Mutations in a nanobody against a DUF5615 domain-containing protein

Target, a bacterial DUF5615 domain-containing protein: MKFLLDQNLPVRLIDAITAFDHEVEHVRLMGLATAGDREIWALAASRGAVVVSKDKDFLLLAQLSASGQPLVHLNLGNCSNDELYAIVRRDWTSVVARLTDGAAIVEVRP

Starting nanobody, numbered sequentially along the chain: QWQLVESGGGLVQAGGSLRLSCTASGFAISDNVMGWYRQTAGNEREWVALIQDSGSTYYADSVKGRFTISRDNAKNTVYLQMNSLKPEDTAVYYCTAIVWDDEEEVGHRYWGQGTPVTVSS

A model of the two together, with the target as the first chain:
């Protein structure tokens, strides 16, 4: 499965998700650090990638998507990067299972 | 056992109006995102209109000002009022829902069977 991390997530999050044997890209490493939400959504759709973001503005884009482009929404509040990595290590197997079952939106909470 | 059932499609002349209905069973439309999509032969489904659980509405540019999405929560029904219809509005119209599962923290998208609309010139 392919994932695309938006500009607001730490680049090191790639390492946490890659441990689950998935392809992961980050918009900052693609030279897209200033890209808008619609551009990021369109890029993910063209690559068959699941968007991963803390930003609730992506919820509207997922709701509007006819292609079935799914979203992983990290609804974590204030957390450190170490807390983020721990939550991803805890939950990512379940996240992938829900996406494989056809979920349009998967929400991750603390 | 959720279900989405569309109705109201048919043949109409250009400049005319149609009202589509979508009745949900198994879940409350007031708690979920509801929308309308359309599909022409050989093309992917195109978004038309969306109503969020909050009541906020959104429209594709191609229908803005001509189509209105609304709902009647008591009847568990979503409507699409289509005015000033054009031949390019000819499509199969699908009702859709994103149904939230609080326990699994996921939203699943579901589709109706579709209702055909033909706009003749």
């Amino acid at each position: 499965m392919k994932f695309l991390l938006d500009q607001n997530l730490p680049v090191r999050l790639i390492d946490a998700i890659t441990a689950f044997d998935h392809e992961v890209e980050h918009v900052r490493l693609m030279g897209l650090a200033t890209a808008g939400d619609r551009e990021i959504w369109a890029l993910a759709a063209s690559r068959g990638a699941v968007v991963v973001s803390k930003d609730k503005d992506f919820l509207l884009l997922a709701q509007l998507s006819a292609s079935g482009q799914p979203l992983v929404h990290l609804n974590l509040g204030n957390c450190s990067n170490d807390e983020l990595y721990a939550i991803v290590r805890r939950d990512w197997t379940s996240v992938v299972a829900r996406l494989t079952d056809g979920a349009a939106i998967v929400e991750v909470r603390p | 056992q959720w279900q989405l059932v569309e109705s109201g499609g048919g043949l109409v002349q250009a400049g005319g109006s149609l009202r589509l209905s979508c009745t949900a069973s198994g879940f409350a439309i007031s708690d979920n995102v509801m929308g309308w999509y359309r599909q022409t032969a050989g093309n992917e489904r195109e978004w038309v209109a969306l109503i969020q659980d909050s009541g906020s509405t959104y429209y594709a540019d191609s229908v803005k000002g001509r189509f209105t999405i609304s709902r009647d929560n008591a009847k568990n029904t979503v409507y699409l009022q289509m005015n000033s219809l054009k031949p390019e509005d000819t499509a199969v119209y699908y009702c859709t829902a994103i149904v939230w599962d609080d326990e699994e923290e996921v939203g699943h998208r579901y589709w109706g069977q579709g209702t055909p609309v033909t706009v003749s010139s």

Every structure and outcome described here is a model's prediction, not an experimental result.

Design 1. With Leu50Ile and Val106Ile installed, the nanobody is predicted to be a far poorer binder than the starting design, which is kept. In that design, framework Leu50 rests against target Leu64, while Val106 of the binder's CDR3 loop meets target Arg98, Ala103 and Val106. The variant has no reliable pose, but both mutations preserve hydrophobicity, so shape may be the difficulty.

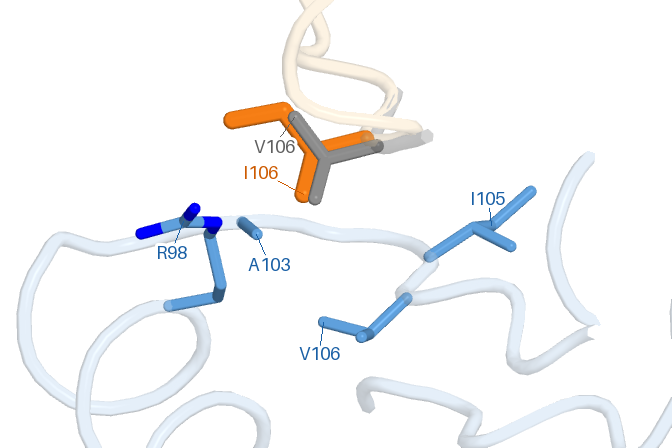
Val106Ile beside target Arg98, Ala103 and Val106, with the old side chain gray, the new one orange and target residues blue. The close-ups each come from a single predicted structure, whose polar contacts are dashed; the discussion ignores those that don't recur across predictions.

Design 2. The Val106Trp and His108Tyr variant is expected to bind less avidly than the starting design, and is set aside. Both original side chains touch target Ala103. Two larger rings could crowd this part of the surface, although the modelled complex is too uncertain to show where they lie.

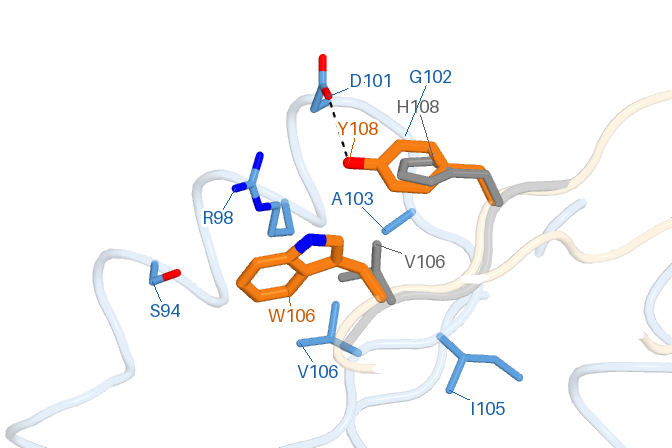
Val106Trp and His108Tyr near target Arg98, Gly102, Ala103 and Val106.

Design 3. In predicted binding, the Gln52Val and Ile98Asn variant falls far short of the starting design. Both original residues engage target Gln63, binder Gln52 through a hydrogen bond and Ile98 through packing. Valine cannot supply that bond, and asparagine offers less nonpolar surface. Either loss could matter, and no dependable pose distinguishes them.

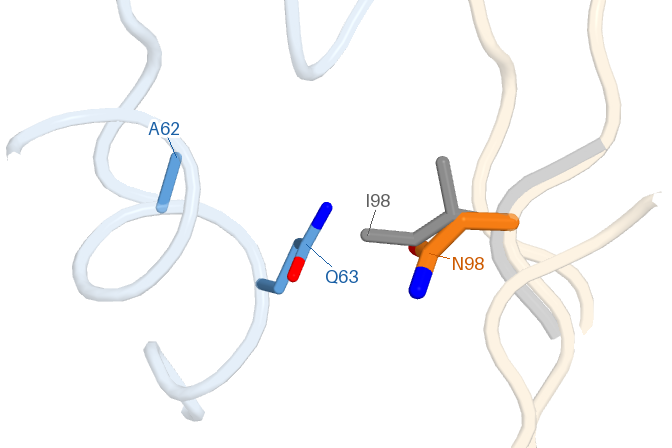
Ile98Asn, laid onto the earlier design's pose, beside target Ala62 and Gln63.

Design 4. Relative to the starting design, Ile98Leu and Arg109Leu are computed to disfavor complex formation. Binder Arg109 donates hydrogen bonds to the backbone of target Ala62 and Gln63, which a leucine side chain cannot do. Leucine at binder position 98 also presents a different shape to target Gln63. The new contacts remain uncertain, and neither mutation is kept.

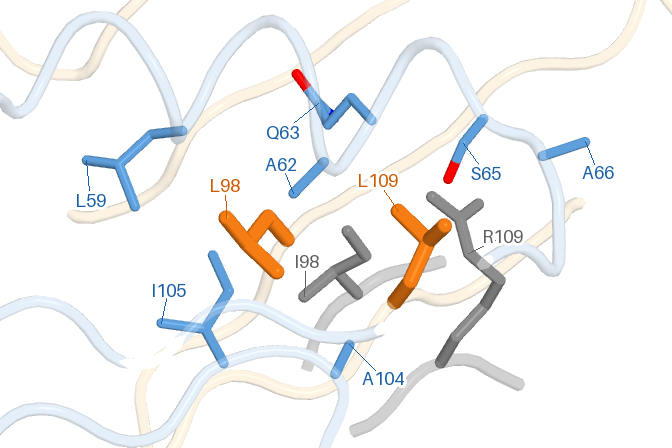
Ile98Leu and Arg109Leu near target Ala62, Gln63 and Ser65.

Design 5. Carrying Leu50Gly and Ile98Thr, the nanobody is predicted to be a much weaker binder than the starting design, still the best so far. Glycine removes the side chain that covers target Leu64, and threonine puts a smaller, more polar group beside target Gln63. Lost packing along this helix is a plausible cause, though the variant cannot be placed with confidence.

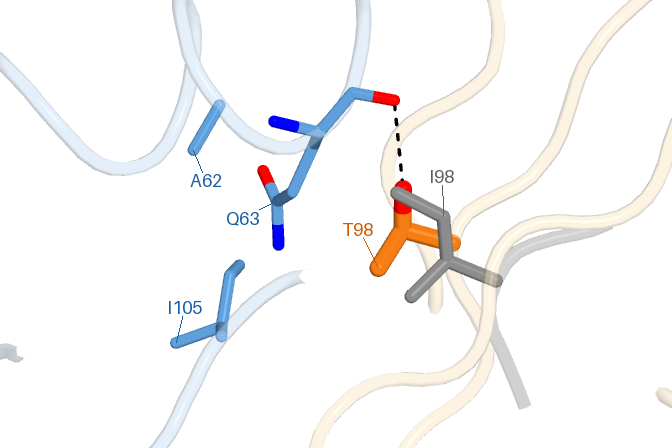
Ile98Thr with target Ala62, Gln63 and Ile105.

Design 6. The Glu104Gln and Gly107Ala variant is expected to bind more avidly than the starting design, and becomes the best design so far. Binder Ala107 keeps the backbone hydrogen bonds to target strand residues Ala104 and Ile105, and adds packing against Ile105. Binder Gln104 only grazes target Arg98, where glutamate forms a salt bridge. Elsewhere, binder Tyr37 loses its packing on target Ser65, and binder Arg109 its bond to target Ala62. The added methyl group may outweigh these losses, but the mutations' contributions cannot be separated.

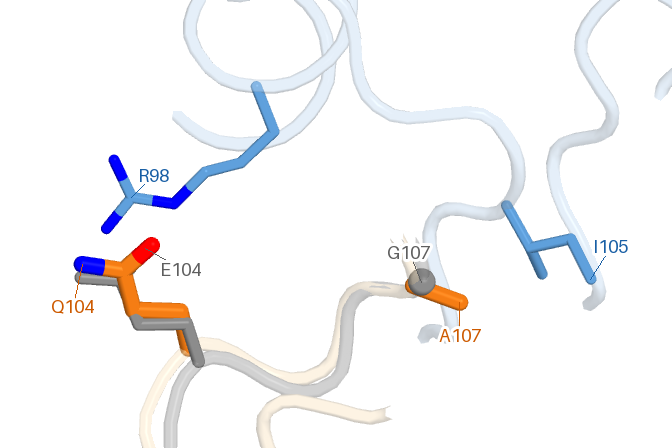
Glu104Gln and Gly107Ala with target Arg98 and Ile105.

Design 7. The Arg109Ser variant's computed binding greatly underperforms that of design 6. There, the binder's arginine forms hydrogen bonds to the backbone of target Gln63 and Ser65. Serine is probably too short to reach, and no reliable pose emerges. As the only mutation, it shows how much the prediction depends on this arginine.

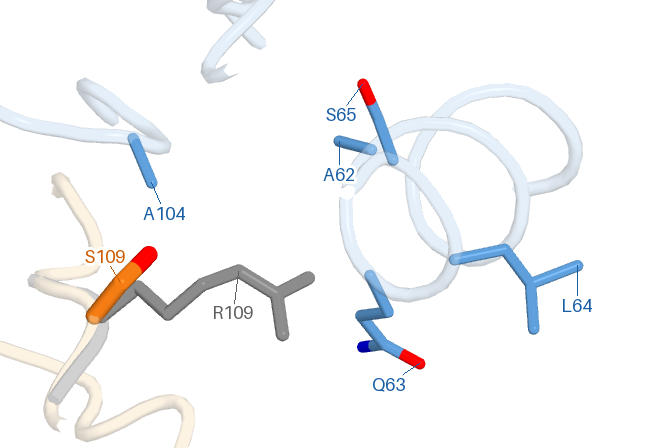
Arg109Ser, laid onto the earlier design's pose, near target Ala62, Gln63 and Ser65.

Design 8. Relative to design 6, Gln52Arg and Ala107Gly are predicted to disfavor complex formation strongly, leaving the pose unresolved. Arginine puts a longer, charged group in place of the amide bonded to target Gln63, while glycine removes the methyl touching target Ile105. Since the starting design accommodates that glycine, arginine is the likelier cause, though it is not tested alone.

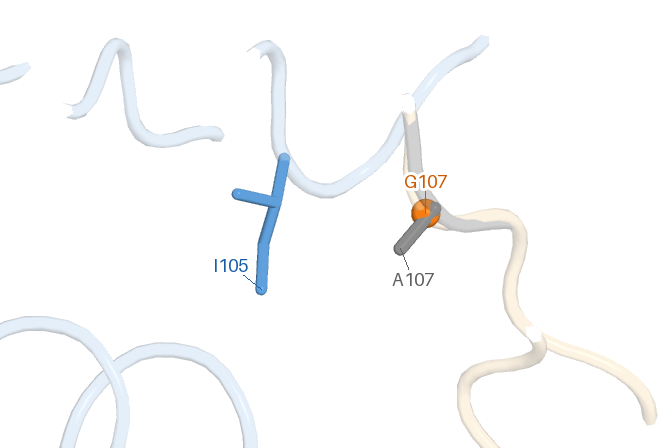
Ala107Gly beside target Ile105.

Design 9. With Leu50Trp and Ala107Leu installed, the nanobody is modelled as a far inferior binder to design 6. Both mutations add bulk at existing contacts, with target Leu64 and Ile105 respectively. No trustworthy pose results, but a large side chain at binder position 107 could push apart the backbones that pair there.

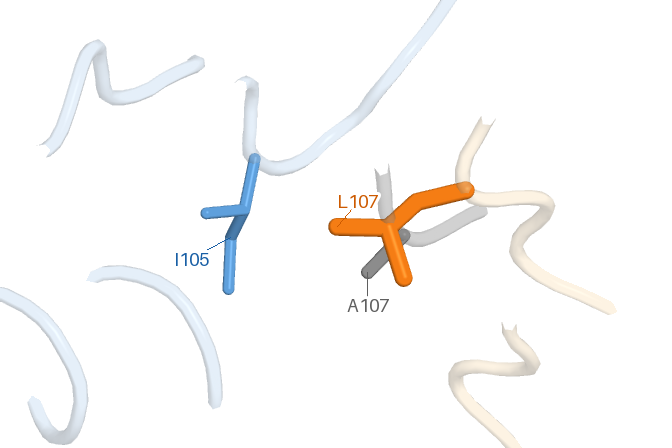
Ala107Leu, laid onto the earlier design's pose, beside target Ile105.

Design 10. The Gln104Leu and Glu105Arg variant is predicted to bind more avidly than design 6, and both mutations are carried forward. Binder Leu104 packs against target Arg98, plausibly along its aliphatic stem, where glutamine scarcely makes contact. Binder Arg105 keeps the backbone hydrogen bond to target Glu107 and exchanges a salt bridge with target Arg109 for one with Glu107. It still lies against target Arg109 despite their like charges. Binder His108 also gains contact with target Gly102. Either mutation could account for the gain.

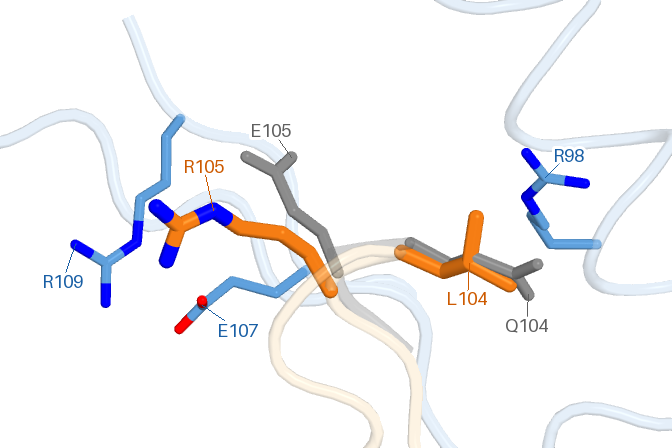
Gln104Leu and Glu105Arg with target Arg98, Glu107 and Arg109.

Design 11. The Arg105Leu and Ala107Gly variant's predicted binding parallels that of design 10, which remains the best design so far. Binder Leu105 gives up the salt bridge but avoids the like-charge pairing, and packs against target Glu107 and Arg109. Binder Gly107 loses its packing on target Ile105, which binder Trp100 now touches. Both positions retain their backbone hydrogen bonds, and the side-chain changes may roughly cancel.

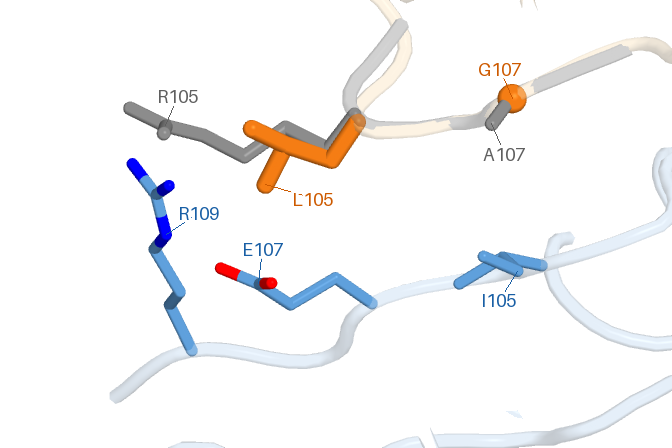
Arg105Leu and Ala107Gly with target Ile105, Glu107 and Arg109.

Design 12. Relative to design 10, Gln52Asp is computed to disfavor complex formation sharply. The hydrogen bond to target Gln63 disappears, and aspartate finds no lasting partner. Binder Trp100 gains contact with target Ile105, while binder His108 loses target Gly102. This single mutation suggests that the site needs glutamine's reach and neutral amide.

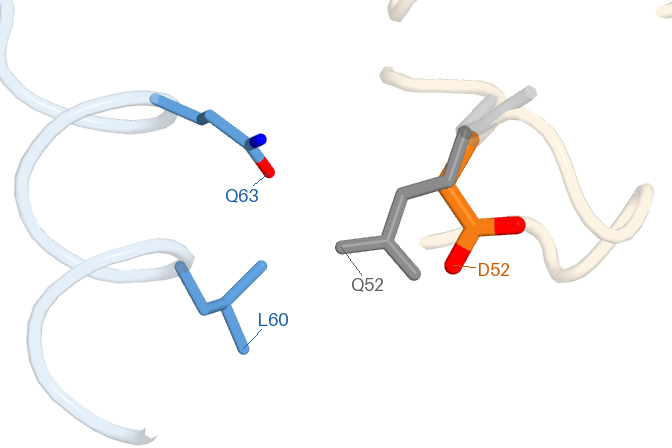
Gln52Asp with target Leu60 and Gln63.

Design 13. With Leu104Ile and Ala107Ile installed, the nanobody is expected to be a far poorer binder than design 10. Beta-branched side chains replace those touching target Arg98 and Ile105, and their own contacts cannot be assigned reliably. As in design 9, bulk at binder position 107 may obstruct backbone pairing, though a second mutation accompanies it each time.

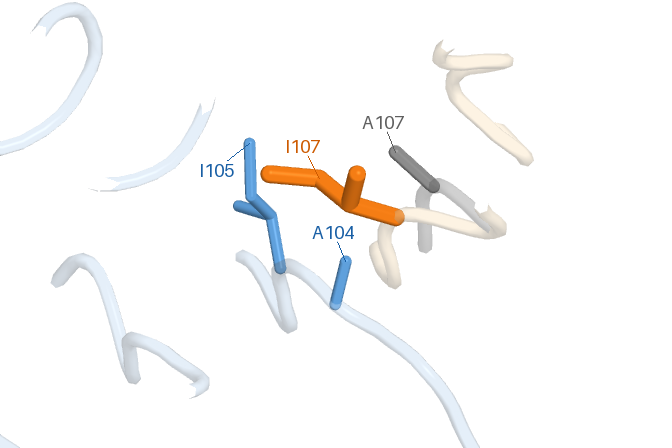
Ala107Ile, laid onto the earlier design's pose, near target Ala104 and Ile105.

Design 14. The Leu50Gln and Arg109Tyr variant is predicted to bind much less avidly than design 10, with no convincing pose. Glutamine brings a polar group to the hydrophobic contact with target Leu64. Tyrosine, rigid and uncharged, probably cannot reproduce the arginine's hydrogen bond to the backbone of target Gln63.

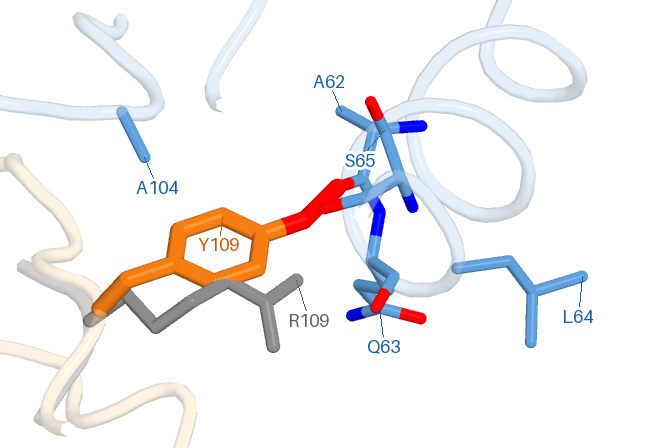
Arg109Tyr near target Ala62, Gln63, Leu64 and Ser65.

Design 15. The Val106Ala variant's computed binding outperforms that of design 10, making it the best design so far. Alanine still touches target Arg98 and Val106 but no longer Ala103, and binder Ala107 loses its packing on target Ile105. The contacts alone do not explain the gain. A smaller side chain may let the loop settle with less strain.

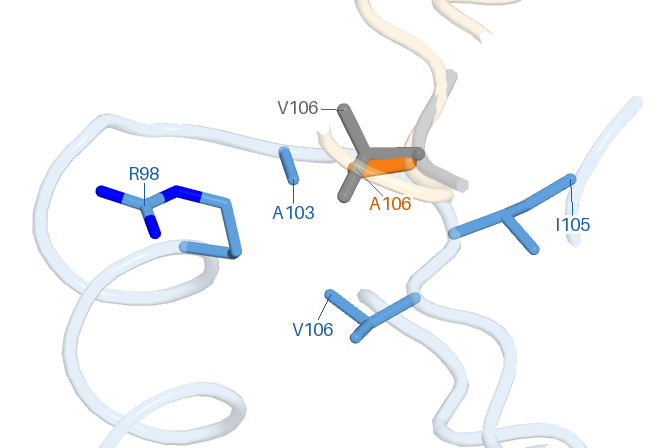
Val106Ala with target Arg98, Ala103, Ile105 and Val106.

Design 16. Relative to design 15, Gln52Leu and Arg105Leu are predicted to disfavor complex formation heavily. Binder Leu52 merely brushes target Gln63, without a hydrogen bond. Binder Leu105 keeps the backbone bond to target Glu107 and packs against target Glu107 and Arg109. Because design 11 tolerates that leucine, the loss probably arises at position 52.

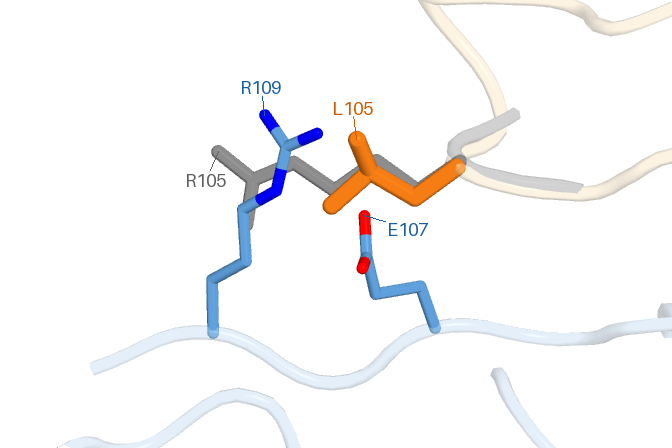
Arg105Leu with target Glu107 and Arg109.

Design 17. With Gln52Ser and Ile98Phe installed, the nanobody is modelled as a much weaker binder than design 15. Binder Phe98 extends its packing from target Gln63 to Ala62 and Ala104, and binder Tyr37 and Arg109 gain bonds to the backbone of target Gln63 and Ala62, respectively. Binder Ser52, however, makes no persistent contact. The additions apparently cannot replace glutamine's hydrogen bond, although the ring may carry a cost of its own.

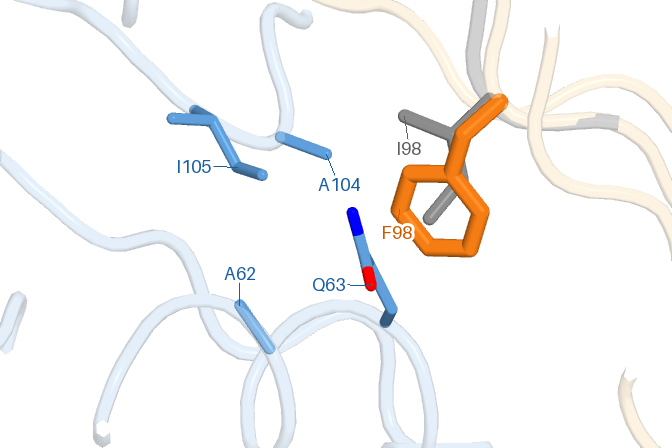
Ile98Phe with target Ala62, Gln63, Ala104 and Ile105.

The best design overall is design 15, whose predicted binding is far better than that of the starting design. Its net mutations are Glu104Leu, Glu105Arg, Val106Ala and Gly107Ala, all in CDR3, and its interface is modelled with confidence.

Final sequence: QWQLVESGGGLVQAGGSLRLSCTASGFAISDNVMGWYRQTAGNEREWVALIQDSGSTYYADSVKGRFTISRDNAKNTVYLQMNSLKPEDTAVYYCTAIVWDDELRAAHRYWGQGTPVTVSS

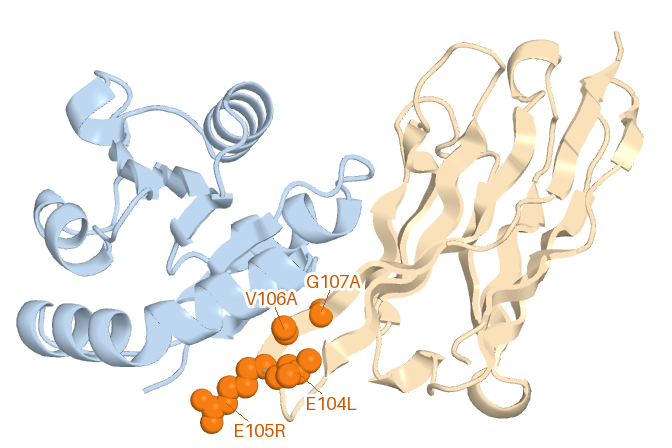
The whole final complex, with the target pale blue, the binder pale orange and side chains that differ from the start as orange spheres.

The predictions favor a binder that engages both a helix and a strand of this target. At the helix, the clearest preferences are binder Gln52, whose amide bonds to target Gln63, and binder Arg109, which reaches the backbone of target Gln63 and Ser65. Around them, binder Trp47 and Leu50 cover target Leu64, and binder Val33 and Ile98 flank target Gln63. Binder Tyr37 bonds to the backbone of target Leu64, and binder Tyr58 meets target Leu60. Leu50 and Ile98 are best retained, though their replacements are tested only alongside other mutations.

At the strand, the predictions favor backbone pairing from binder positions 105 and 107 to target Glu107, Ala104 and Ile105. Small side chains suit binder positions 106 and 107, and leucine at 104 provides packing against target Arg98. Binder position 105 appears to accept arginine or leucine, and the final model has no salt bridge there. The changes to avoid are bulk at binder positions 106 and 107, and any replacement that gives up the hydrogen bonds of binder Gln52 or Arg109.